# Side-chain replacements in a nanobody against a DUF3060 protein

The target is a DUF3060 domain-containing protein from Mycobacteriaceae.

Target sequence: MNWTTVAGALATCVVTIAVTPAAPPPAAHAKNGDTHVTGQGLEQTLDCNESTLIVNGTSNIVTAKGTCWAVTVMGSSNTVVADTVVNDITVYGWDATVFYKNGDPFIWDRGRELGMVNRIQRVGP

Starting nanobody, numbered sequentially along the chain: QVQLQESGGGLVQPGGSLRLSCIASGRVSDIYDVGWFRQVPGKERTFVSGISWDGDSTYYVNSVKGRFTISRDRAKNTVYLQMNSLKPEDTAVYYCAAYDIPTYEYYWGQGTQVTVSS

Predicted starting complex, target first:
């Protein structure tokens, strides 16, 4: 069952050349570098401070306040709840959950390309 | 460089069992998750089961829950997939993949054929 089943394919004829690579967004670096959370079962609340939030490991729960330039989730079963994400949200593993309230980031679920299940959703402010 | 080698595939009757092994070698960090995937000719490769680098977290797709068990032996850098109660729809080439956490890289094995038929 497709997560992004879409109708999107329906409307547009010209662009379609259907070049479909799930190309990553241009990976501009965040102004304030990277913020890393790596571990097992950590629960943290932090200020993203315009950095790229990188969450890795297993079963971590991160609440990211402020503005994240980007969010990258690796490993397994990690959860991120972010206020604002600007550039992209990229997920490499499985069983990840990323909720974000604001921003219009490019979403790249690389796990889904391999049949893994992740949840990346905008949620209400 | 990371190299993965699957073994343990074969031909088995419905209801039978096989145990797949995935051995990692080369310059793999000690922090990597492993997933098993399978591919039927003409279709996309799909995820089957995964295990975290420390072995404490496992995941199974619904079609294999209760029948397949993933485990790992850290001392041997080996991940196993015990497949019980095999059905014809489990027939596929099975691949292991290592996700190297520090580098964001996936590394794939060459695959091992599992055939379930009477």
């Amino acid at each position: 069952m497709n997560w992004t089943t879409v109708a999107g394919a329906l409307a547009t004829c010209v662009v379609t050349i259907a070049v479909t690579p799930a190309a990553p967004p241009p990976a501009a670096h965040a102004k304030n570098g990277d913020t890393h959370v790596t571990g097992q079962g950590l629960e943290q609340t932090l200020d993203c401070n315009e950095s790229t939030l990188i969450v890795n490991g297993t079963s971590n729960i991160v609440t990211a306040k402020g503005t994240c330039w980007a969010v990258t989730v690796m490993g397994s079963s990690n959860t991120v709840v972010a206020d604002t994400v600007v550039n992209d949200i990229t997920v490499y593993g499985w069983d990840a959950t990323v909720f974000y309230k604001n921003g219009d980031p490019f979403i790249w679920d690389r796990g889904r390309e391999l049949g893994m299940v992740n949840r990346i959703q905008r949620v209400g402010p | 460089q990371v190299q993965l080698q699957e073994s343990g595939g074969g031909l088995v009757q419905p209801g039978g069992s096989l145990r797949l092994s995935c051995i990692a070698s080369g310059r793999v960090s000690d922090i990597y998750d492993v997933g098993w995937f399978r591919q039927v000719p003409g279709k996309e490769r799909t995820f089957v089961s995964g295990i975290s680098w420390d072995g404490d977290s496992t995941y199974y797709v619904n079609s294999v829950k209760g029948r397949f068990t993933i485990s790992r032996d850290r001392a041997k850098n080996t991940v196993y997939l015990q497949m019980n109660s095999l059905k014809p729809e489990d027939t596929a080439v099975y691949y292991c993949a290592a996700y190297d956490i520090p580098t964001y890289e996936y590394y794939w094995g060459q695959g091992t054929q599992v055939t379930v038929s009477s």

None of these binders has been made or assayed, so all structures and binding effects are predictions.

1. Ser52Leu, in the binder's CDR2, is predicted to diminish binding. The serine only grazes target Thr58, and the leucine variant cannot be placed reliably on the target. A larger, nonpolar side chain may fit poorly beside this polar surface. The starting design remains the parent sequence.

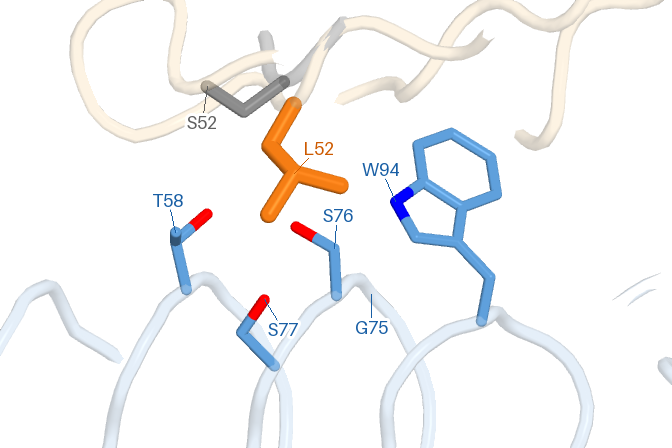
Ser52Leu laid onto the earlier pose, with the old side chain in gray, the new one in orange, and target residues including Thr58, Ser76 and Trp94 in blue. Only one of the repeated predictions is pictured each time, with dashes for its possible hydrogen bonds; the text goes by what most predictions agree on, which may be fewer bonds.

2. Tyr99Trp, in CDR3, is predicted to be neutral. The tyrosine rests on target Gly75, where the lack of a side chain lets a ring approach the backbone. Tryptophan might do the same, but its pose is too uncertain to tell, and the tyrosine stays.

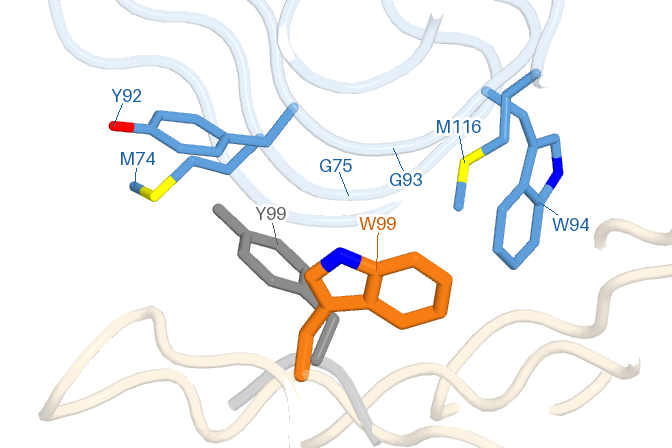
Tyr99Trp with target Met74, Gly75, Tyr92 and Trp94.

3. Gly55Ile, in CDR2, is predicted to boost binding greatly. Neither residue holds a steady contact with the target, but the nanobody shifts: its Ser52 gains a hydrogen bond to target Ser76, its Asp54 packs against target Gln40, and its Ile101 meets target Gly57. The effect seems indirect, perhaps because a branched residue restricts a loop that glycine leaves flexible. This variant becomes the parent sequence.

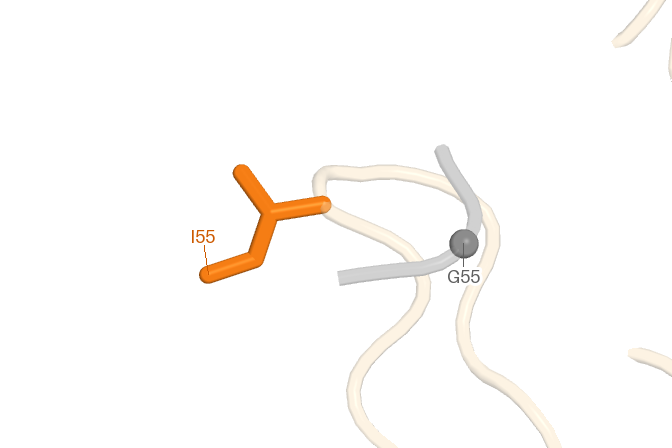
Gly55Ile, with the old binder laid onto the new pose and no target residue near enough to draw.

4. The CDR1 replacement Tyr32Asn is predicted to be deleterious. The tyrosine has no persistent partner, and the asparagine only brushes target Gln40, Gly57, Thr58 and Gly75. As the pose moves, binder Ile101 loses its hold on target Asn56 and Gly57, and binder Trp53 leaves target Gln40. These losses apparently outweigh the gains, which include a hydrogen bond from binder Asp33 to the backbone of target Ser76. The parent sequence is unchanged.

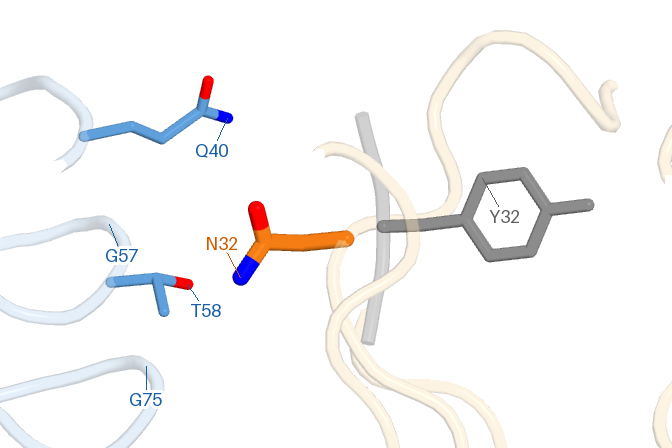
Tyr32Asn with target Gln40, Gly57, Thr58 and Gly75.

5. Ile51Val/Tyr59Phe/Ile101Thr, spanning CDR2 and CDR3, is predicted to diminish binding sharply. Phe59 still lies against target Trp94 and Asp95 but lacks the hydroxyl for the hydrogen bonds to target Ser77 and Asp95. Thr101 touches target Asn56, without the isoleucine's backbone hydrogen bond to it or its packing against target Gly57. Binder position 51 stays at the fringe of target Trp94. The pose also shifts, and no single replacement can be blamed. None is kept.

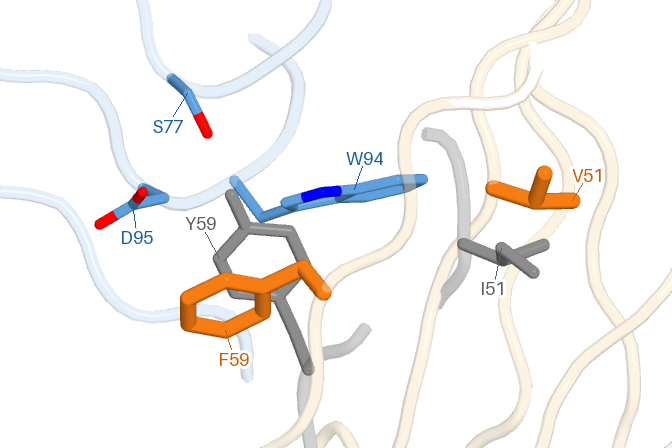
Tyr59Phe and Ile51Val with target Ser77, Trp94 and Asp95.

6. Tyr59His, in CDR2, is predicted to be deleterious. Like phenylalanine, histidine preserves the packing against target Trp94 and Asp95 and loses the hydrogen bonds to target Ser77 and Asp95. Although polar, it is probably too short to reach where the tyrosine hydroxyl does in this pose. Tyr59 is retained.

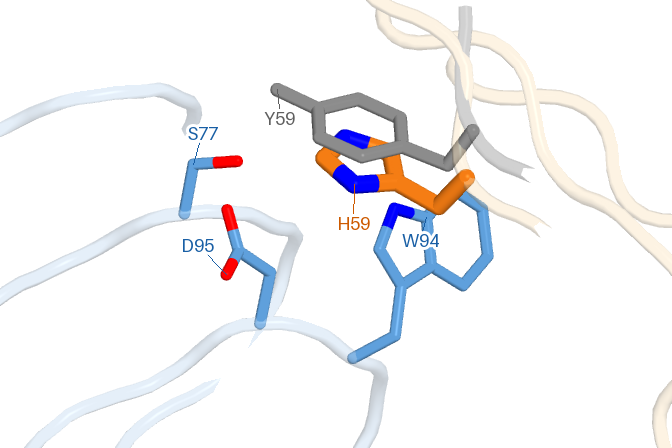
Tyr59His with target Ser77, Trp94 and Asp95.

7. Trp53Asn/Ile101Gln/Tyr104Glu, in CDR2 and CDR3, is predicted to be strongly deleterious. In the parent sequence, Trp53 lies against target Gln40 and hydrogen-bonds to target Thr58, while Ile101 engages target Asn56 and Gly57. Binder Tyr104 covers target Asn56 and Met74 and bonds to target His36. The variant has no dependable pose and is dropped. Exchanging three large, mostly nonpolar side chains for polar ones plausibly removes too much packing surface.

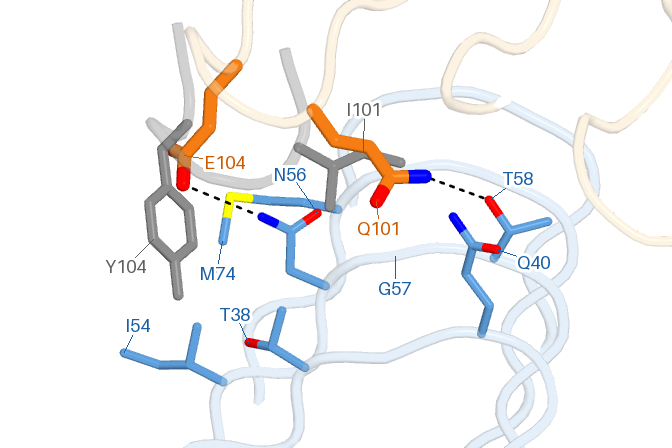
Tyr104Glu and Ile101Gln with target Thr38, Asn56, Gly57 and Met74.

8. Tyr106Met, in CDR3, is predicted to diminish binding severely. The tyrosine has no stable target contact in the parent sequence, and the variant cannot be positioned with confidence, so the contacts do not explain this result. The ring may help shape the loop, and it stays.

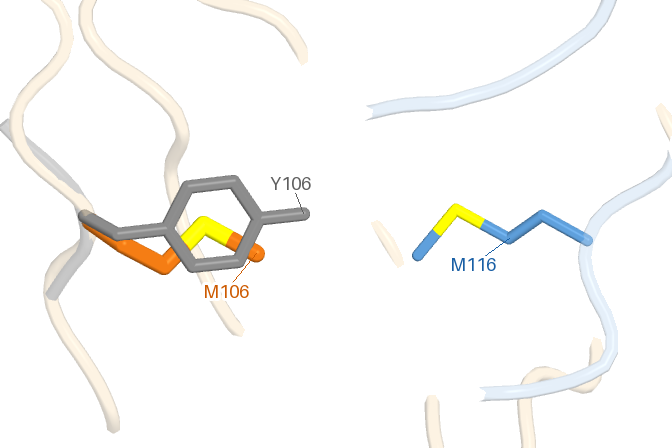
Tyr106Met laid onto the earlier pose, with target Met116.

9. Tyr104Arg, also in CDR3, is predicted to be highly deleterious. It removes the ring that sits on target Asn56 and Met74, along with the hydroxyl available to target His36, and no reliable pose emerges. A flexible, charged side chain is probably a poor cover for the methionine, which would also fit the glutamate in variant 7. The parent sequence keeps Tyr104.

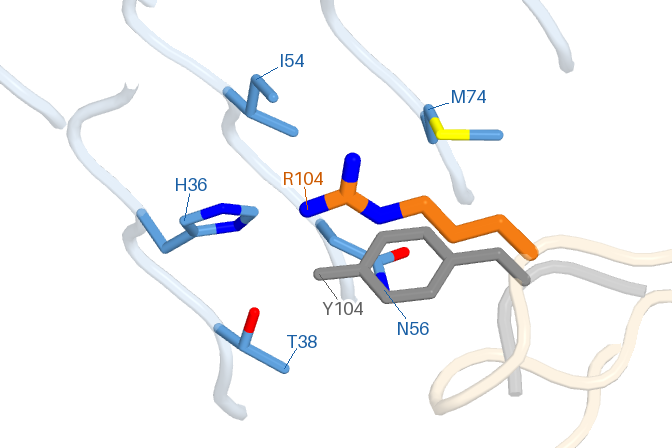
Tyr104Arg laid onto the earlier pose, with target His36, Asn56 and Met74.

10. Asp54Asn, in CDR2, is predicted to leave binding about the same. The aspartate contacts target Gln40 and Thr58 and hydrogen-bonds to target Ser59, whereas the asparagine keeps only the Gln40 contact. Elsewhere, binder Asp33 gains a bond to the backbone of target Ser76, and binder Tyr104 loses its bond to target His36. The charge at position 54 appears dispensable, but the replacement is not carried forward.

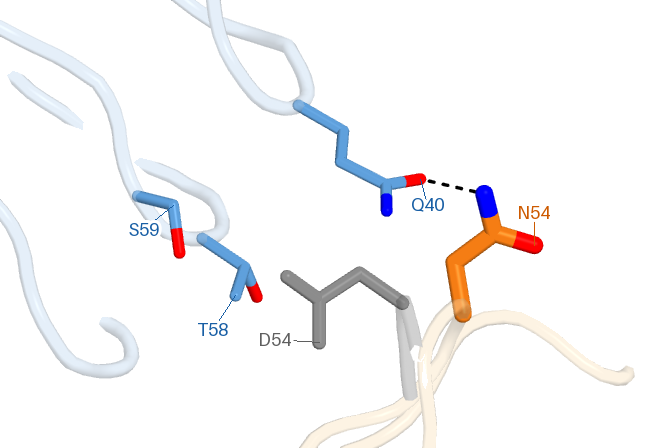
Asp54Asn with target Gln40, Thr58 and Ser59.

11. Gly50Val, at the start of CDR2, is predicted to diminish binding greatly. The glycine lies just within reach of target Trp94, against which binder Asp33, Phe47 and Tyr59 also pack. With valine there is no trustworthy pose, so crowding is only an inference: the added side chain may occupy space that the indole needs. Glycine stays.

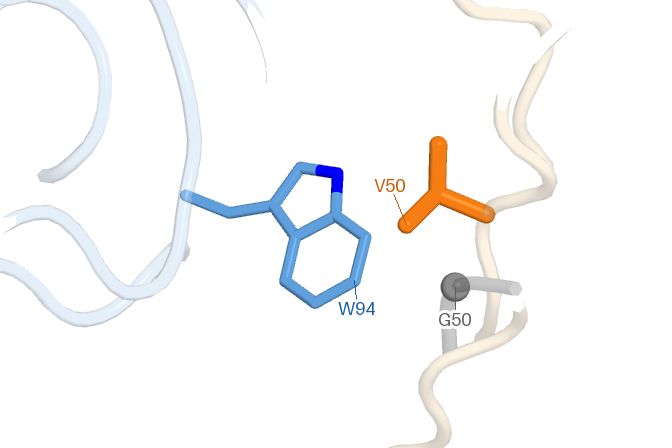
Gly50Val with target Trp94.

12. Asp33Asn/Ile51Gln/Tyr59Gly, across CDR1 and CDR2, is predicted to be strongly deleterious. All three original residues border target Trp94, Ile51 only marginally. Binder Asp33 also hydrogen-bonds to target Ser76, and Tyr59 to target Ser77 and Asp95. The variant's placement is uncertain, and it is discarded. Losing the whole tyrosine ring is a likely cost, though it cannot be separated from the other two changes.

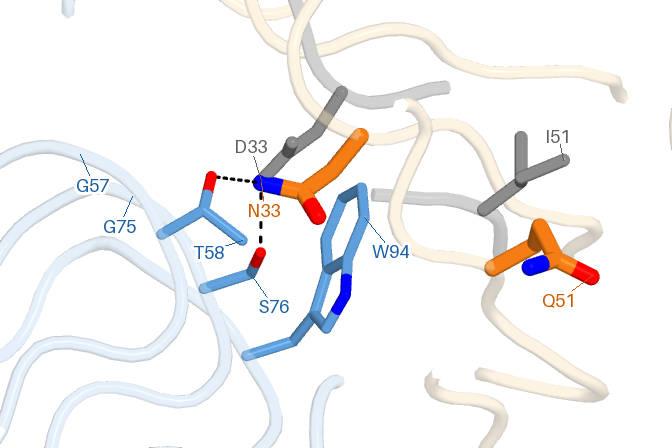
Asp33Asn and Ile51Gln with target Thr58, Ser76 and Trp94.

13. Ile51Val/Trp53Tyr/Ile101Thr, in CDR2 and CDR3, is predicted to diminish binding steeply. The replacements alter the side chains facing target Trp94, Gln40 and Thr58, and Asn56 and Gly57, respectively, and leave no well-defined pose. Ile51Val and Ile101Thr also occur in variant 5, which casts suspicion on them, but neither is tested alone. The parent sequence stands.

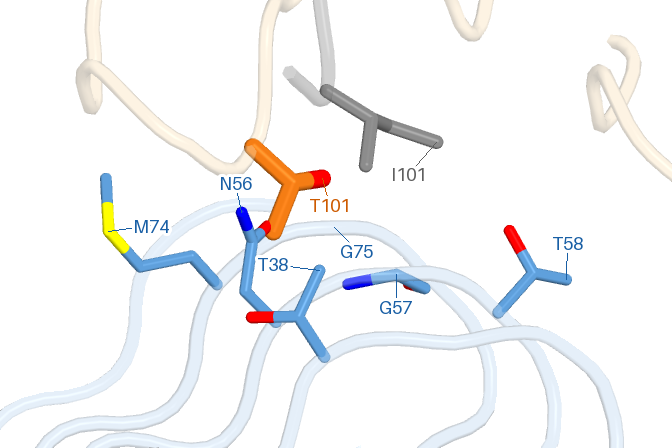
Ile101Thr laid onto the earlier pose, with target Thr38, Asn56 and Gly57.

14. The CDR3 replacement Tyr99Val is predicted to be highly deleterious. Tyrosine spans target Met74 and Gly75 and hydrogen-bonds to target Asn56, while valine makes no lasting contact. The nanobody shifts, bringing its Tyr106 onto target Leu114 and Met116 but giving up the bonds from its Ser52 to target Ser76 and its Tyr104 to target His36. Given the neutral result with tryptophan, this position seems to need the reach of a large aromatic. Tyr99 is kept.

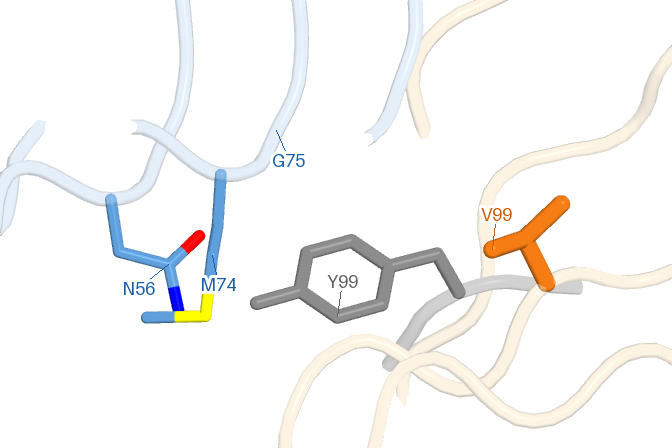
Tyr99Val with target Asn56, Met74 and Gly75.

15. Val34His/Gly35Ala/Gly50Val, in CDR1 and CDR2, is predicted to diminish binding severely. Each original residue lightly touches target Trp94, and each replacement adds bulk. No convincing pose results, and the variant is set aside. Gly50Val alone carries a large predicted penalty, so this says little about the other two positions.

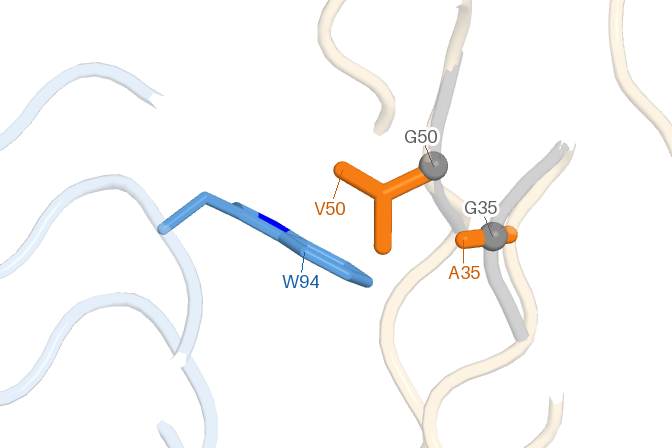
Gly50Val and Gly35Ala laid onto the earlier pose, with target Trp94.

16. Pro102Ser, in CDR3, is predicted to be strongly beneficial. Neither proline nor serine engages the target steadily, but the pose changes, and binder Tyr32 now lies on target Gly39, Gln40 and Gly57. In exchange, binder Ser52 loses its bond to target Ser76, and binder Trp53 and Asp54 draw back from target Gln40. Releasing the proline's backbone constraint may let the loops settle more favorably. This variant becomes the parent sequence.

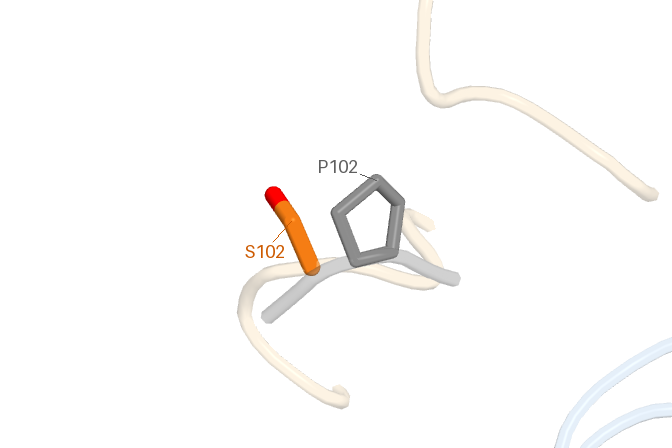
Pro102Ser, with no target residue near enough to draw.

17. Tyr32Asn/Asp54Ser/Asp56Gly, in CDR1 and CDR2, is predicted to boost binding. Where the tyrosine offers only packing, Asn32 hydrogen-bonds to target Gln40, Thr58 and the backbone of Gly57. Ser54 packs against target Gln40, which the aspartate only skims, and binder position 56 has no steady contact either way. Binder Phe47, Ser52 and Tyr59 gain contacts with target Gly115, Thr58 and Val117, respectively, while binder Tyr106 leaves target Trp94 and Met116. The contrast with Tyr32Asn in variant 4 may reflect the pose that comes with Ser102, or the two accompanying replacements, so the asparagine cannot take sole credit. All three are carried forward.

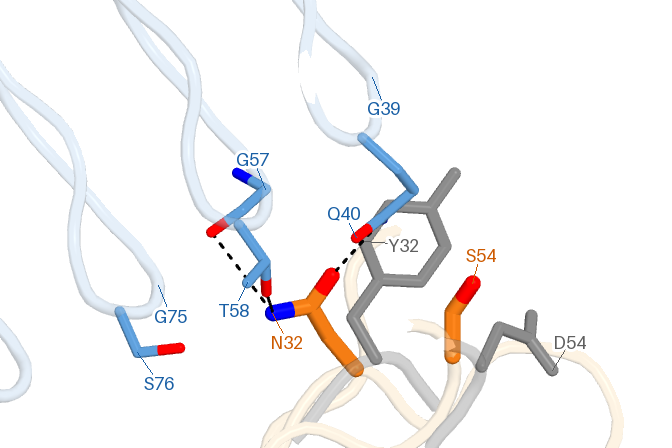
Tyr32Asn and Asp54Ser with target Gln40, Gly57 and Thr58.

The best design overall is variant 17, which carries Tyr32Asn/Asp54Ser/Gly55Ile/Asp56Gly/Pro102Ser. It has a confidently modelled interface and is predicted to bind far better than the starting nanobody.

Final sequence: QVQLQESGGGLVQPGGSLRLSCIASGRVSDINDVGWFRQVPGKERTFVSGISWSIGSTYYVNSVKGRFTISRDRAKNTVYLQMNSLKPEDTAVYYCAAYDISTYEYYWGQGTQVTVSS

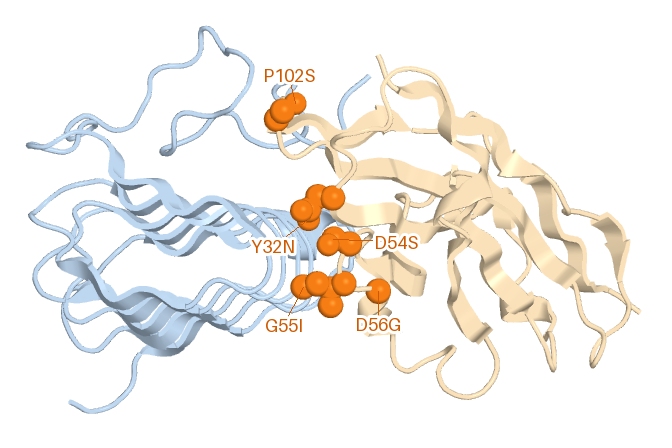
The final complex, with the target in pale blue, the binder in pale orange and the side chains that differ from the start as orange spheres.

The predictions favor a binder that surrounds target Trp94 while leaving it room. Binder Asp33, Phe47 and Tyr59 supply the packing, Asp33 also bonds to target Ser76, and binder position 50 is best left as glycine. Tyrosine is preferred over histidine at 59, although its hydrogen bonds are absent from the final model. Nearby, the framework aromatics Phe37, Phe47 and Trp108 cover the hydrophobic patch at target Leu114 and Met116; none of these is varied here.

Over target Asn56, Met74 and Gly75, the models favor large aromatics at binder positions 99 and 104, with Ile101 adding packing and a backbone hydrogen bond. Binder Tyr106 is worth keeping even though its partners change, ending with target Trp3. The polar edge at target Gln40, Gly57 and Thr58 suits the binder's small polar Asn32, Ser52 and Ser54 in the final pose, with Ile55 packed alongside.

The predictions disfavor bulk at binder positions 50 and 52, a short side chain at 99 and a charge at 104. The largest predicted gains come from Gly55Ile and Pro102Ser, neither of which makes a steady contact when introduced. Loop residues that may steer the pose therefore deserve as much attention as those that touch the target.